# Redesigning a minibinder against a DUF4336 domain-containing protein

The target is a bacterial DUF4336 domain-containing protein.

Target sequence: MCFRGSSVMEEVVFLHRPSRTLILADLIENFDPGKVHWRLRWLLRLAGVVAPHGQAPLDYRFTFRGGKDQARASFQRMLQWQPERIVLAHGNWIDHDGTQALKRAFRWLG

Starting binder: QRVRVRISRRFREAARDLRRVPPDHDENNARLFELAEEEDGAVHVSEDSPMSREQAVAAAAAAIADGNDDGEVEFEQ

The two are predicted to dock like this:
Amino acid sequence: MCFRGSSVMEEVVFLHRPSRTLILADLIENFDPGKVHWRLRWLLRLAGVVAPHGQAPLDYRFTFRGGKDQARASFQRMLQWQPERIVLAHGNWIDHDGTQALKRAFRWLG
Amino acid sequence: QRVRVRISRRFREAARDLRRVPPDHDENNARLFELAEEEDGAVHVSEDSPMSREQAVAAAAAAIADGNDDGEVEFEQ
């Protein structure tokens, strides 16, 4: 499925049904603060991408400001998959309670 | 639509061994990406797929961590 609403790019998301695993690229970034230099940690916190409460980076979130209705619809479709796990391109994966973590990560959609 | 990912035996064994230790996902991913680069076809995505190689490696690792022993895994788009 394609996650819509961004003015600059659309991310395609995938589900592995047997494991109930959602596969994302940049819609959630979730960096471990203990594994980055303290100066970079600052930047990651400002972008909102520090574990355990990672989300789309601030600049990416801004690209949705004109398409939030489409983004909310895409989010609801992902919620219908009821994922247990979320695999990410960047940072710590979410190994359990993936549906609740998904709700938290997309809190910026209101 | 479905996306198929083929996974070599060597990659499956490496991913399984890495998941036995409390996961350091960034370090584990780096090791798995290195293996995928060293072995052509370690992780192969079906030809028409929009799934990136990075997504495919991470998805394969996650499926193996869940106990999938198959050399081919399907994902729903």

No binder described here has been made or tested; the structures and the effects on binding are all computed predictions.

## P50->D

The first step changes P50, in the binder loop just ahead of helix 3, to aspartate. The change is predicted to be tolerated, leaving binding about where it was, so the starting design stays the running best. P50 rests against V12 and F14 of the target. The model does not place the aspartate with confidence, so its new contacts can't be read. Swapping a nonpolar ring for a charged side chain beside two hydrophobic residues might be expected to cost something, but no clear cost appears, and the contacts don't say why.

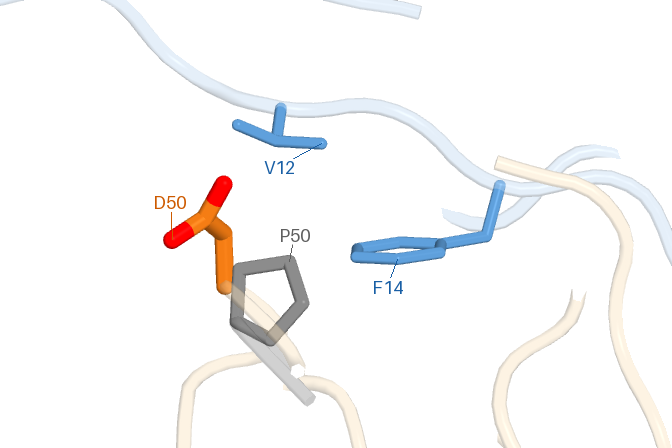
Close-up of P50->D near target residues V12 and F14, with the old side chain in gray, the new one in orange and the target's residues in blue. The close-ups each come from a single predicted structure, whose polar contacts are dashed; some don't hold up in repeat predictions, and the text doesn't count them.

## H25->Y + A63->G

This step pairs H25->Y, in helix 2 of the binder, with A63->G, in helix 3. Together they are predicted to boost binding, and the pair is carried forward. H25 uses its side chain to hydrogen-bond to the backbone of the target's W93. Y25 instead lies against N92 and W93 and hydrogen-bonds to D95. Tyrosine is larger than histidine and still able to hydrogen-bond, which probably helps it engage more of this loop. A63 has only a slight contact with H16, and G63 has no steady one. Since the two changes came together, the gain can't be assigned to either.

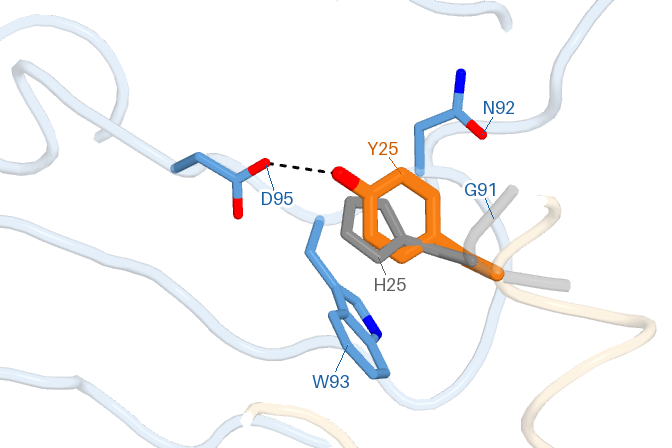
Close-up of H25->Y with target residues G91, N92, W93 and D95.

## A58->N + A62->N

Two helix 3 alanines of the binder become asparagines. The pair is predicted to be severely damaging, and the running best stands. A58 makes slight contact with the target's V87, L88 and W93. A62 sits closer in, lying against W93 while its own backbone hydrogen-bonds to R85. With both asparagines present, the model finds no placement it trusts. Asparagine is bulkier and more polar than alanine, so a likely reason is that it suits this close, largely nonpolar contact poorly. Which of the two does more harm is unknown.

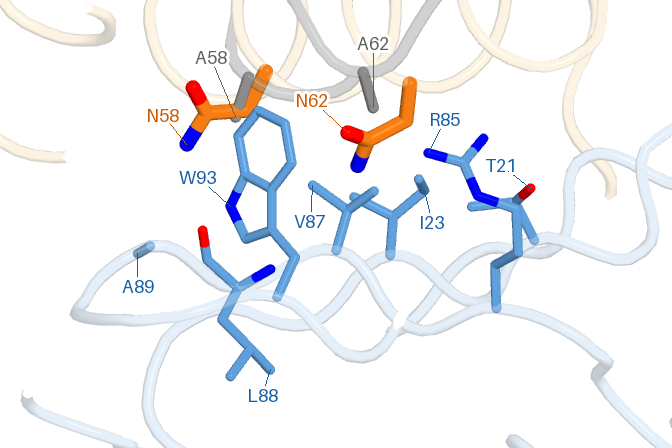
A58->N and A62->N laid onto the earlier design's pose, with target residues T21, I23, R85, V87, L88, A89 and W93.

## I64->Q + E74->Q

I64, in helix 3 of the binder, and E74, in strand 3, both change to glutamine. The combination is predicted to destabilize the complex badly, and it is dropped. I64 is nestled against H16 and T21 of the target, while E74 only grazes H16. Neither glutamine gets a reliable position in the model. The loss of a hydrophobic side chain at 64 is a plausible cause, but the accompanying change at 74 keeps that from being settled.

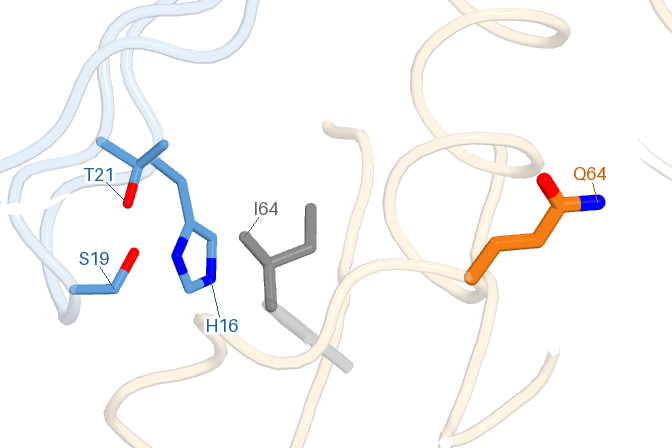
I64->Q laid onto the earlier design's pose, with target residues H16, S19 and T21.

## M51->K + E76->Q

Here M51, in the loop before helix 3, becomes lysine, and E76, in strand 3, becomes glutamine. Binding is predicted to diminish sharply, so the running best is kept. M51 covers the target's F14. E76 pairs with L15 backbone to backbone, and its side chain forms a salt bridge with R17. The model gives no dependable position for either replacement. Glutamine carries no charge, so it cannot keep that salt bridge, which may account for part of the loss. The lysine may matter as well; the two are not separated.

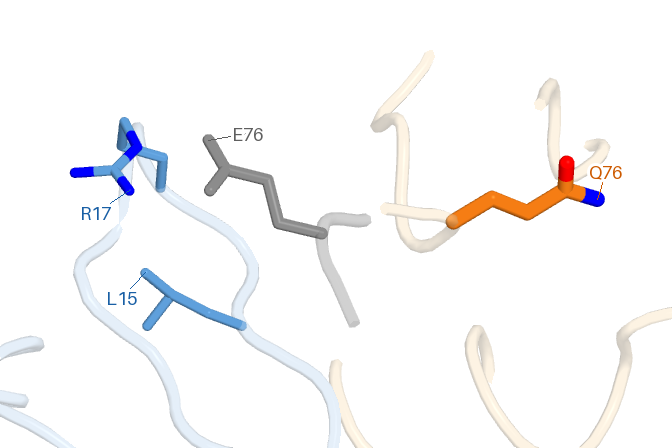
E76->Q laid onto the earlier design's pose, with target residues L15 and R17.

## A61->M + E74->N

A61, in helix 3 of the binder, becomes methionine, and E74, in strand 3, becomes asparagine. This pair is predicted to be strongly damaging and goes no further. A61 lies against the target's W93, and E74 has its slight contact with H16. Once both are changed, the modelled interface is no longer reliable. Methionine is much longer than alanine and may not fit where A61 meets W93, though the change at 74 could also contribute.

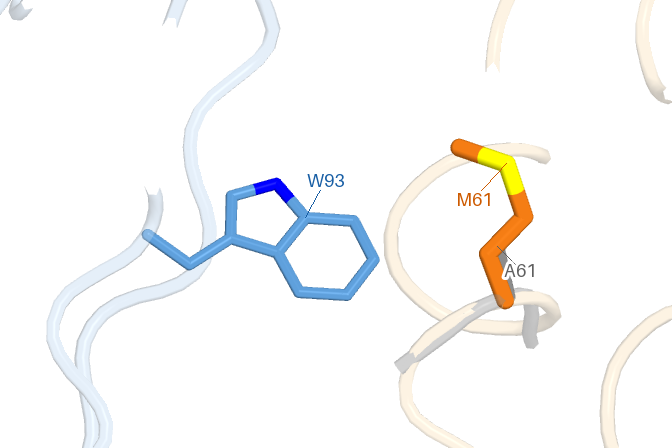
Close-up of A61->M with target residue W93.

## Q55->M + A62->Q

Both changes fall in helix 3 of the binder: Q55 to methionine and A62 to glutamine. They are predicted to weaken binding greatly, and the running best is unchanged. Q55 touches F14 and I23 of the target, while A62 sits against W93 with its backbone bonded to R85. The model is unsure where either new side chain goes. Glutamine, like the asparagine tried earlier at 62, is larger and more polar than alanine, so crowding is again a fair guess. The part played by M55 remains open.

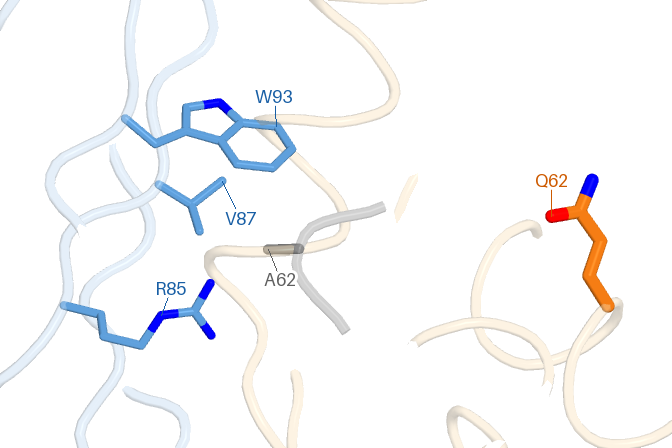
A62->Q laid onto the earlier design's pose, with target residues R85, V87 and W93.

## D26->Q + Q55->Y

D26, in helix 2 of the binder, becomes glutamine, and Q55, in helix 3, becomes tyrosine. The pair is predicted to be highly damaging, and neither change is kept. In the running best, the side chain of D26 hydrogen-bonds to the backbone of the target's G91, and Q55 rests on F14 and I23. Neither replacement settles into a trustworthy position. Glutamine can hydrogen-bond too, but it lacks aspartate's negative charge. The contacts don't show whether that or the bulky tyrosine matters more.

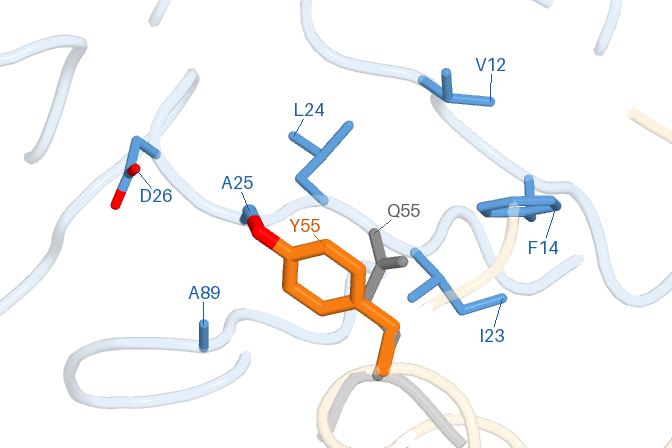
Close-up of Q55->Y with target residues V12, F14, I23, L24, A25, D26 and A89.

## N28->Q + N29->R

Neighboring asparagines in helix 2 of the binder change, N28 to glutamine and N29 to arginine. The pair is predicted to be advantageous and becomes part of the running best. N28 has no steady contact, and Q28 only brushes W93. N29 meets L88 and W93 lightly, whereas R29 hydrogen-bonds through its side chain to the backbones of L88 and G91 and lies along A89 and H90. Arginine's length and hydrogen-bonding capacity plausibly explain the wider reach. Nearby, D26 now forms a salt bridge with the target's K35 in place of its bond to G91.

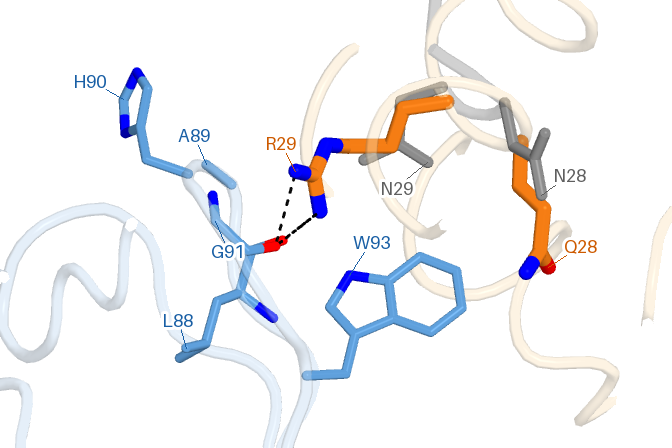
Close-up of N28->Q and N29->R with target residues L88, A89, H90, G91 and W93.

## P50->I + I64->L

P50, in the binder loop before helix 3, becomes isoleucine, and I64, within that helix, becomes leucine. Together they are predicted to diminish binding, so they are set aside. P50 rests on F14 of the target, while I50 shifts to V12. L64 keeps the contacts I64 had with H16 and T21. Elsewhere, Y25 no longer lies against D95, and A62 loses its backbone bond to R85. These scattered losses fit the weaker prediction, but they don't reveal which change brings them about.

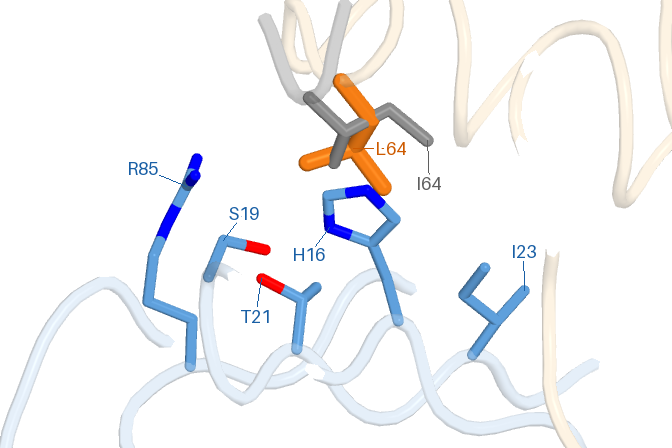
Close-up of I64->L with target residues H16, S19, T21, I23 and R85.

## P50->D + R53->E

Aspartate returns at position 50, now joined by R53->E at the start of helix 3. The pair is predicted to boost binding and is carried forward. D50 trades proline's contact with F14 for one with V12. Neither R53 nor E53 steadily touches the target, and Q55 loses its contact with A25. These contacts give no clear reason for the gain. P50->D alone made little difference in the starting design, so E53 may matter, but the rest of the binder has changed since then too.

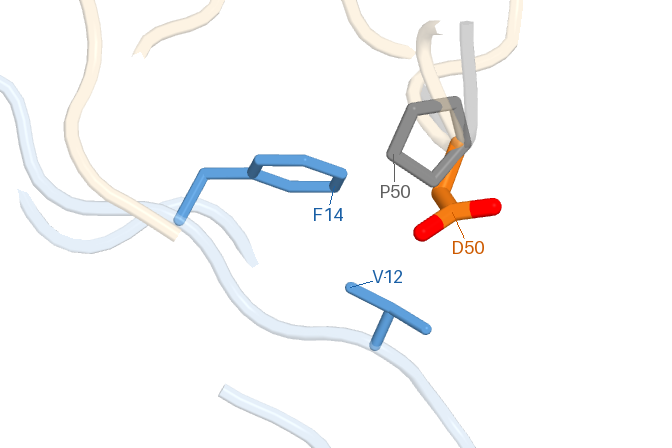
Close-up of P50->D with target residues V12 and F14.

## D26->E + S49->A

D26, in helix 2 of the binder, becomes glutamate, and S49, in the loop before helix 3, becomes alanine. This pair is predicted to be damaging, and the running best stays. D26 holds a salt bridge with K35 of the target. E26 hydrogen-bonds to the backbone of G91 instead, and Y25 loses its contact with D95. Position 49 touches nothing steadily either way. Glutamate has the same charge as aspartate but is longer, and that extra length may be what disturbs the pairing with K35.

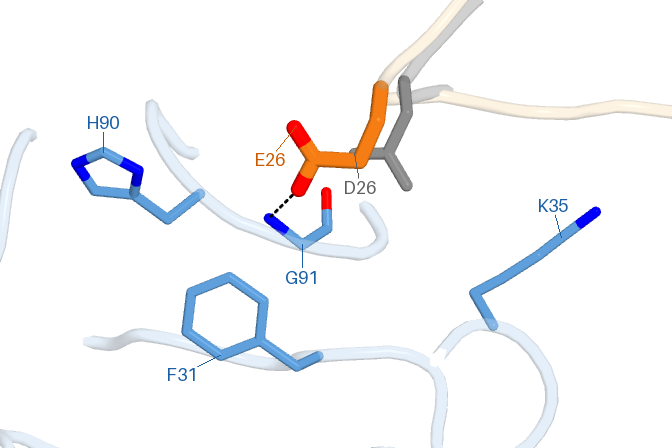
Close-up of D26->E with target residues F31, K35, H90 and G91.

## A30->R + G63->V

A30, in helix 2 of the binder, becomes arginine, and G63, in helix 3, becomes valine. Together they are predicted to stabilize the complex, and both are kept. Position 30 has no steady contact before or after. G63 has none either, but V63 rests on the target's H16, probably because valine offers a nonpolar side chain where glycine has none. The interface also rearranges: A59 gains I23 and A62 gains V87, while Q55 loses I23, A61 loses W93 and I64 loses H16. R30 may still contribute in a way the contacts don't show.

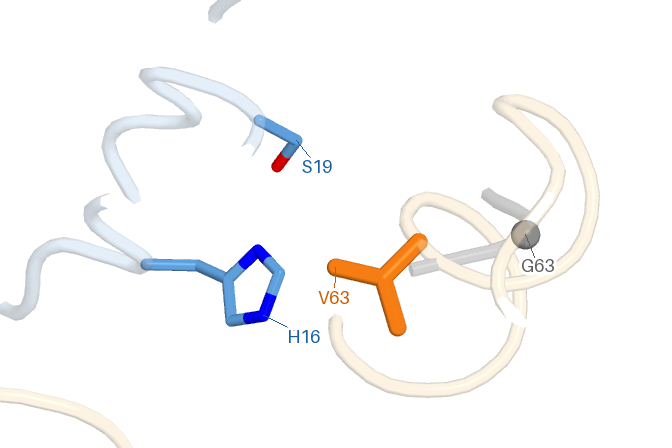
Close-up of G63->V with target residues H16 and S19.

## R29->V + A62->L

R29, in helix 2 of the binder, becomes valine, and A62, in helix 3, becomes leucine. The pair is predicted to diminish binding drastically, so it is rejected. R29 hydrogen-bonds to the backbones of L88 and G91 and covers A89 and H90, while A62 lies against V87 and W93. The model cannot place either new side chain dependably. Valine's side chain can't hydrogen-bond, so those links would go, and leucine may be too large for A62's place. The two effects can't be told apart.

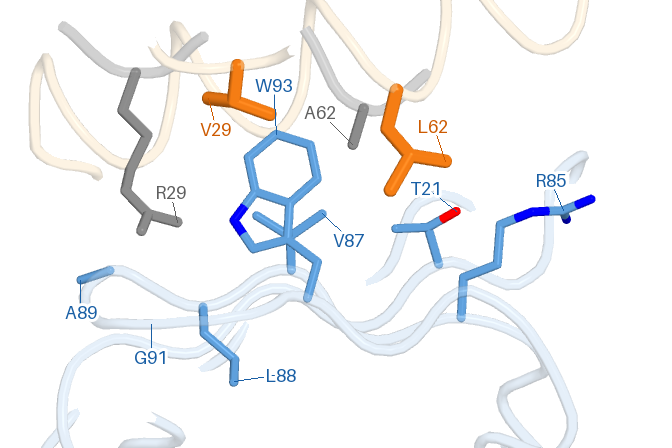
Close-up of R29->V and A62->L with target residues T21, R85, V87, L88, A89, G91 and W93.

## Y25->H + Q28->A

In helix 2 of the binder, Y25 goes back to histidine and Q28 becomes alanine. This is predicted to be very damaging, and the running best is untouched. Y25 contacts N92, W93 and D95 and hydrogen-bonds to D95. H25 still meets N92 and W93, and its side chain bonds to the W93 backbone, but D95 is left alone. The smaller histidine probably covers less of the loop. Q28 only skims W93, and A28 loses even that, so position 25 is the likelier source of the loss without being proven.

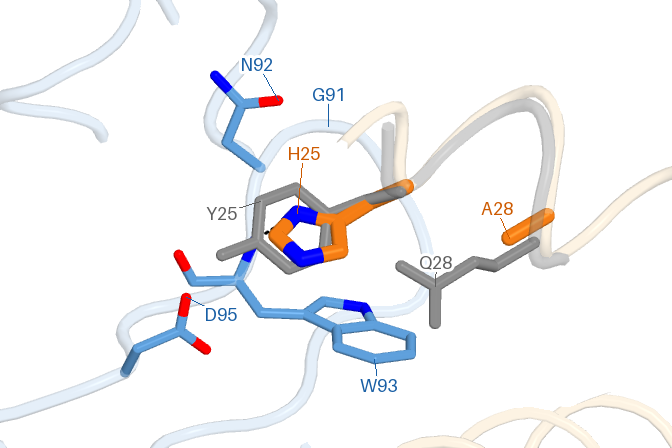
Close-up of Y25->H and Q28->A with target residues G91, N92, W93 and D95.

## F33->L

This step makes a single change, F33 to leucine, in helix 2 of the binder. It is predicted to be advantageous and joins the running best. Neither side chain steadily touches the target, so the contacts don't explain the benefit. An effect within the binder itself is possible, but nothing here shows one.

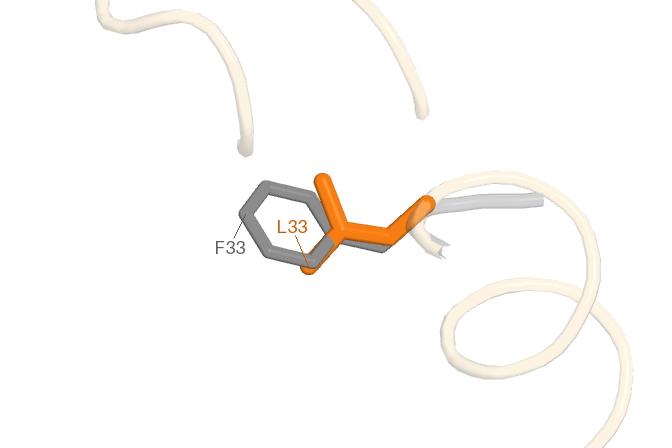
Close-up of F33->L, with no target residue close enough to be drawn.

## D26->A

D26, in helix 2 of the binder, changes alone to alanine. The change is predicted to destabilize the complex severely, and D26 is kept. Aspartate forms a salt bridge with the target's K35; alanine touches nothing steadily, and R29 loses its contact with H90. Alanine has no charge to offer the lysine, which is the likely reason. With no second change involved, the predicted loss belongs to this position.

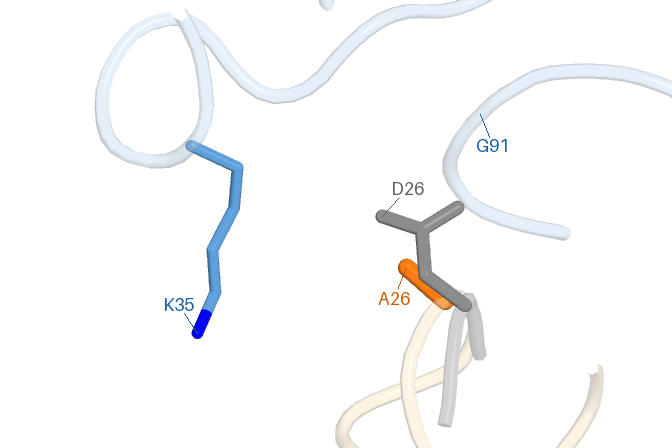
Close-up of D26->A with target residues K35 and G91.

## P23->T

P23, in the loop leading into helix 2 of the binder, becomes threonine, again on its own. The change is predicted to diminish binding, so proline remains. P23 makes only a slight contact with D95 of the target, and T23 makes no steady one. So small a contact hardly accounts for the result by itself. Proline is the more rigid residue, and a looser loop is one possible cause.

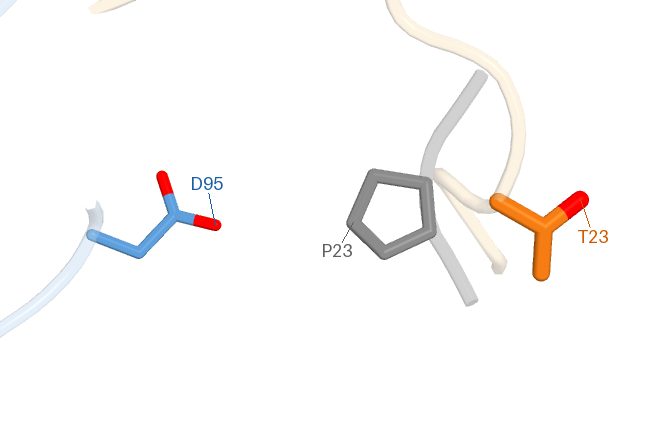
Close-up of P23->T with target residue D95.

## The final design

The last running best is the one that took on F33->L. It is predicted to bind far better than the starting design, and its modelled interface is confident. It differs from the start at eight positions: Y25, Q28, R29, R30, L33, D50, E53 and V63.

Final binder: QRVRVRISRRFREAARDLRRVPPDYDEQRRRLLELAEEEDGAVHVSEDSDMSEEQAVAAAAAVIADGNDDGEVEFEQ

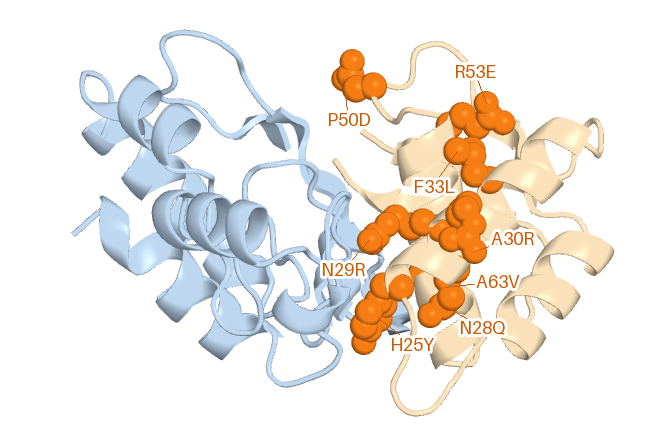
The whole final complex, with the target in pale blue, the binder in pale orange and the side chains that differ from the start as orange spheres.

## What this target wants from a binder

The predictions favor a helix 2 that reaches the target's 88–95 loop and K35 with polar and charged side chains. The clearest demand is at position 26, where an acid faces K35. Removing it alone is predicted to be very costly, and the longer glutamate also fares worse, though alongside another change. At 25, a large aromatic residue that can hydrogen-bond, tyrosine, is favored over histidine in both comparisons, each of them paired. At 29, a long arginine able to reach backbone groups looks better than asparagine or valine, with the same caution.

Helix 3 wants a close fit. Asparagine, glutamine and leucine at 62 all appear in failed pairs, so a small alanine there beside V87 and W93 is the safer choice. Position 64 seems to prefer its isoleucine, and valine at 63 gives H16 a nonpolar partner. Both readings come from paired changes.

Along the edge formed by V12, F14, L15 and R17, the final model uses M51, F75, E76 and Q77. Keeping M51 nonpolar and E76 negative is prudent, since losing both at once is predicted to be very damaging. Position 50 is more forgiving: aspartate is tolerated alone and present in a favored pair.

What to avoid, then, is bulk at 62, loss of the acid at 26, and casual changes to P23. Contacts are also not the whole story: L33 is predicted to help without touching the target at all.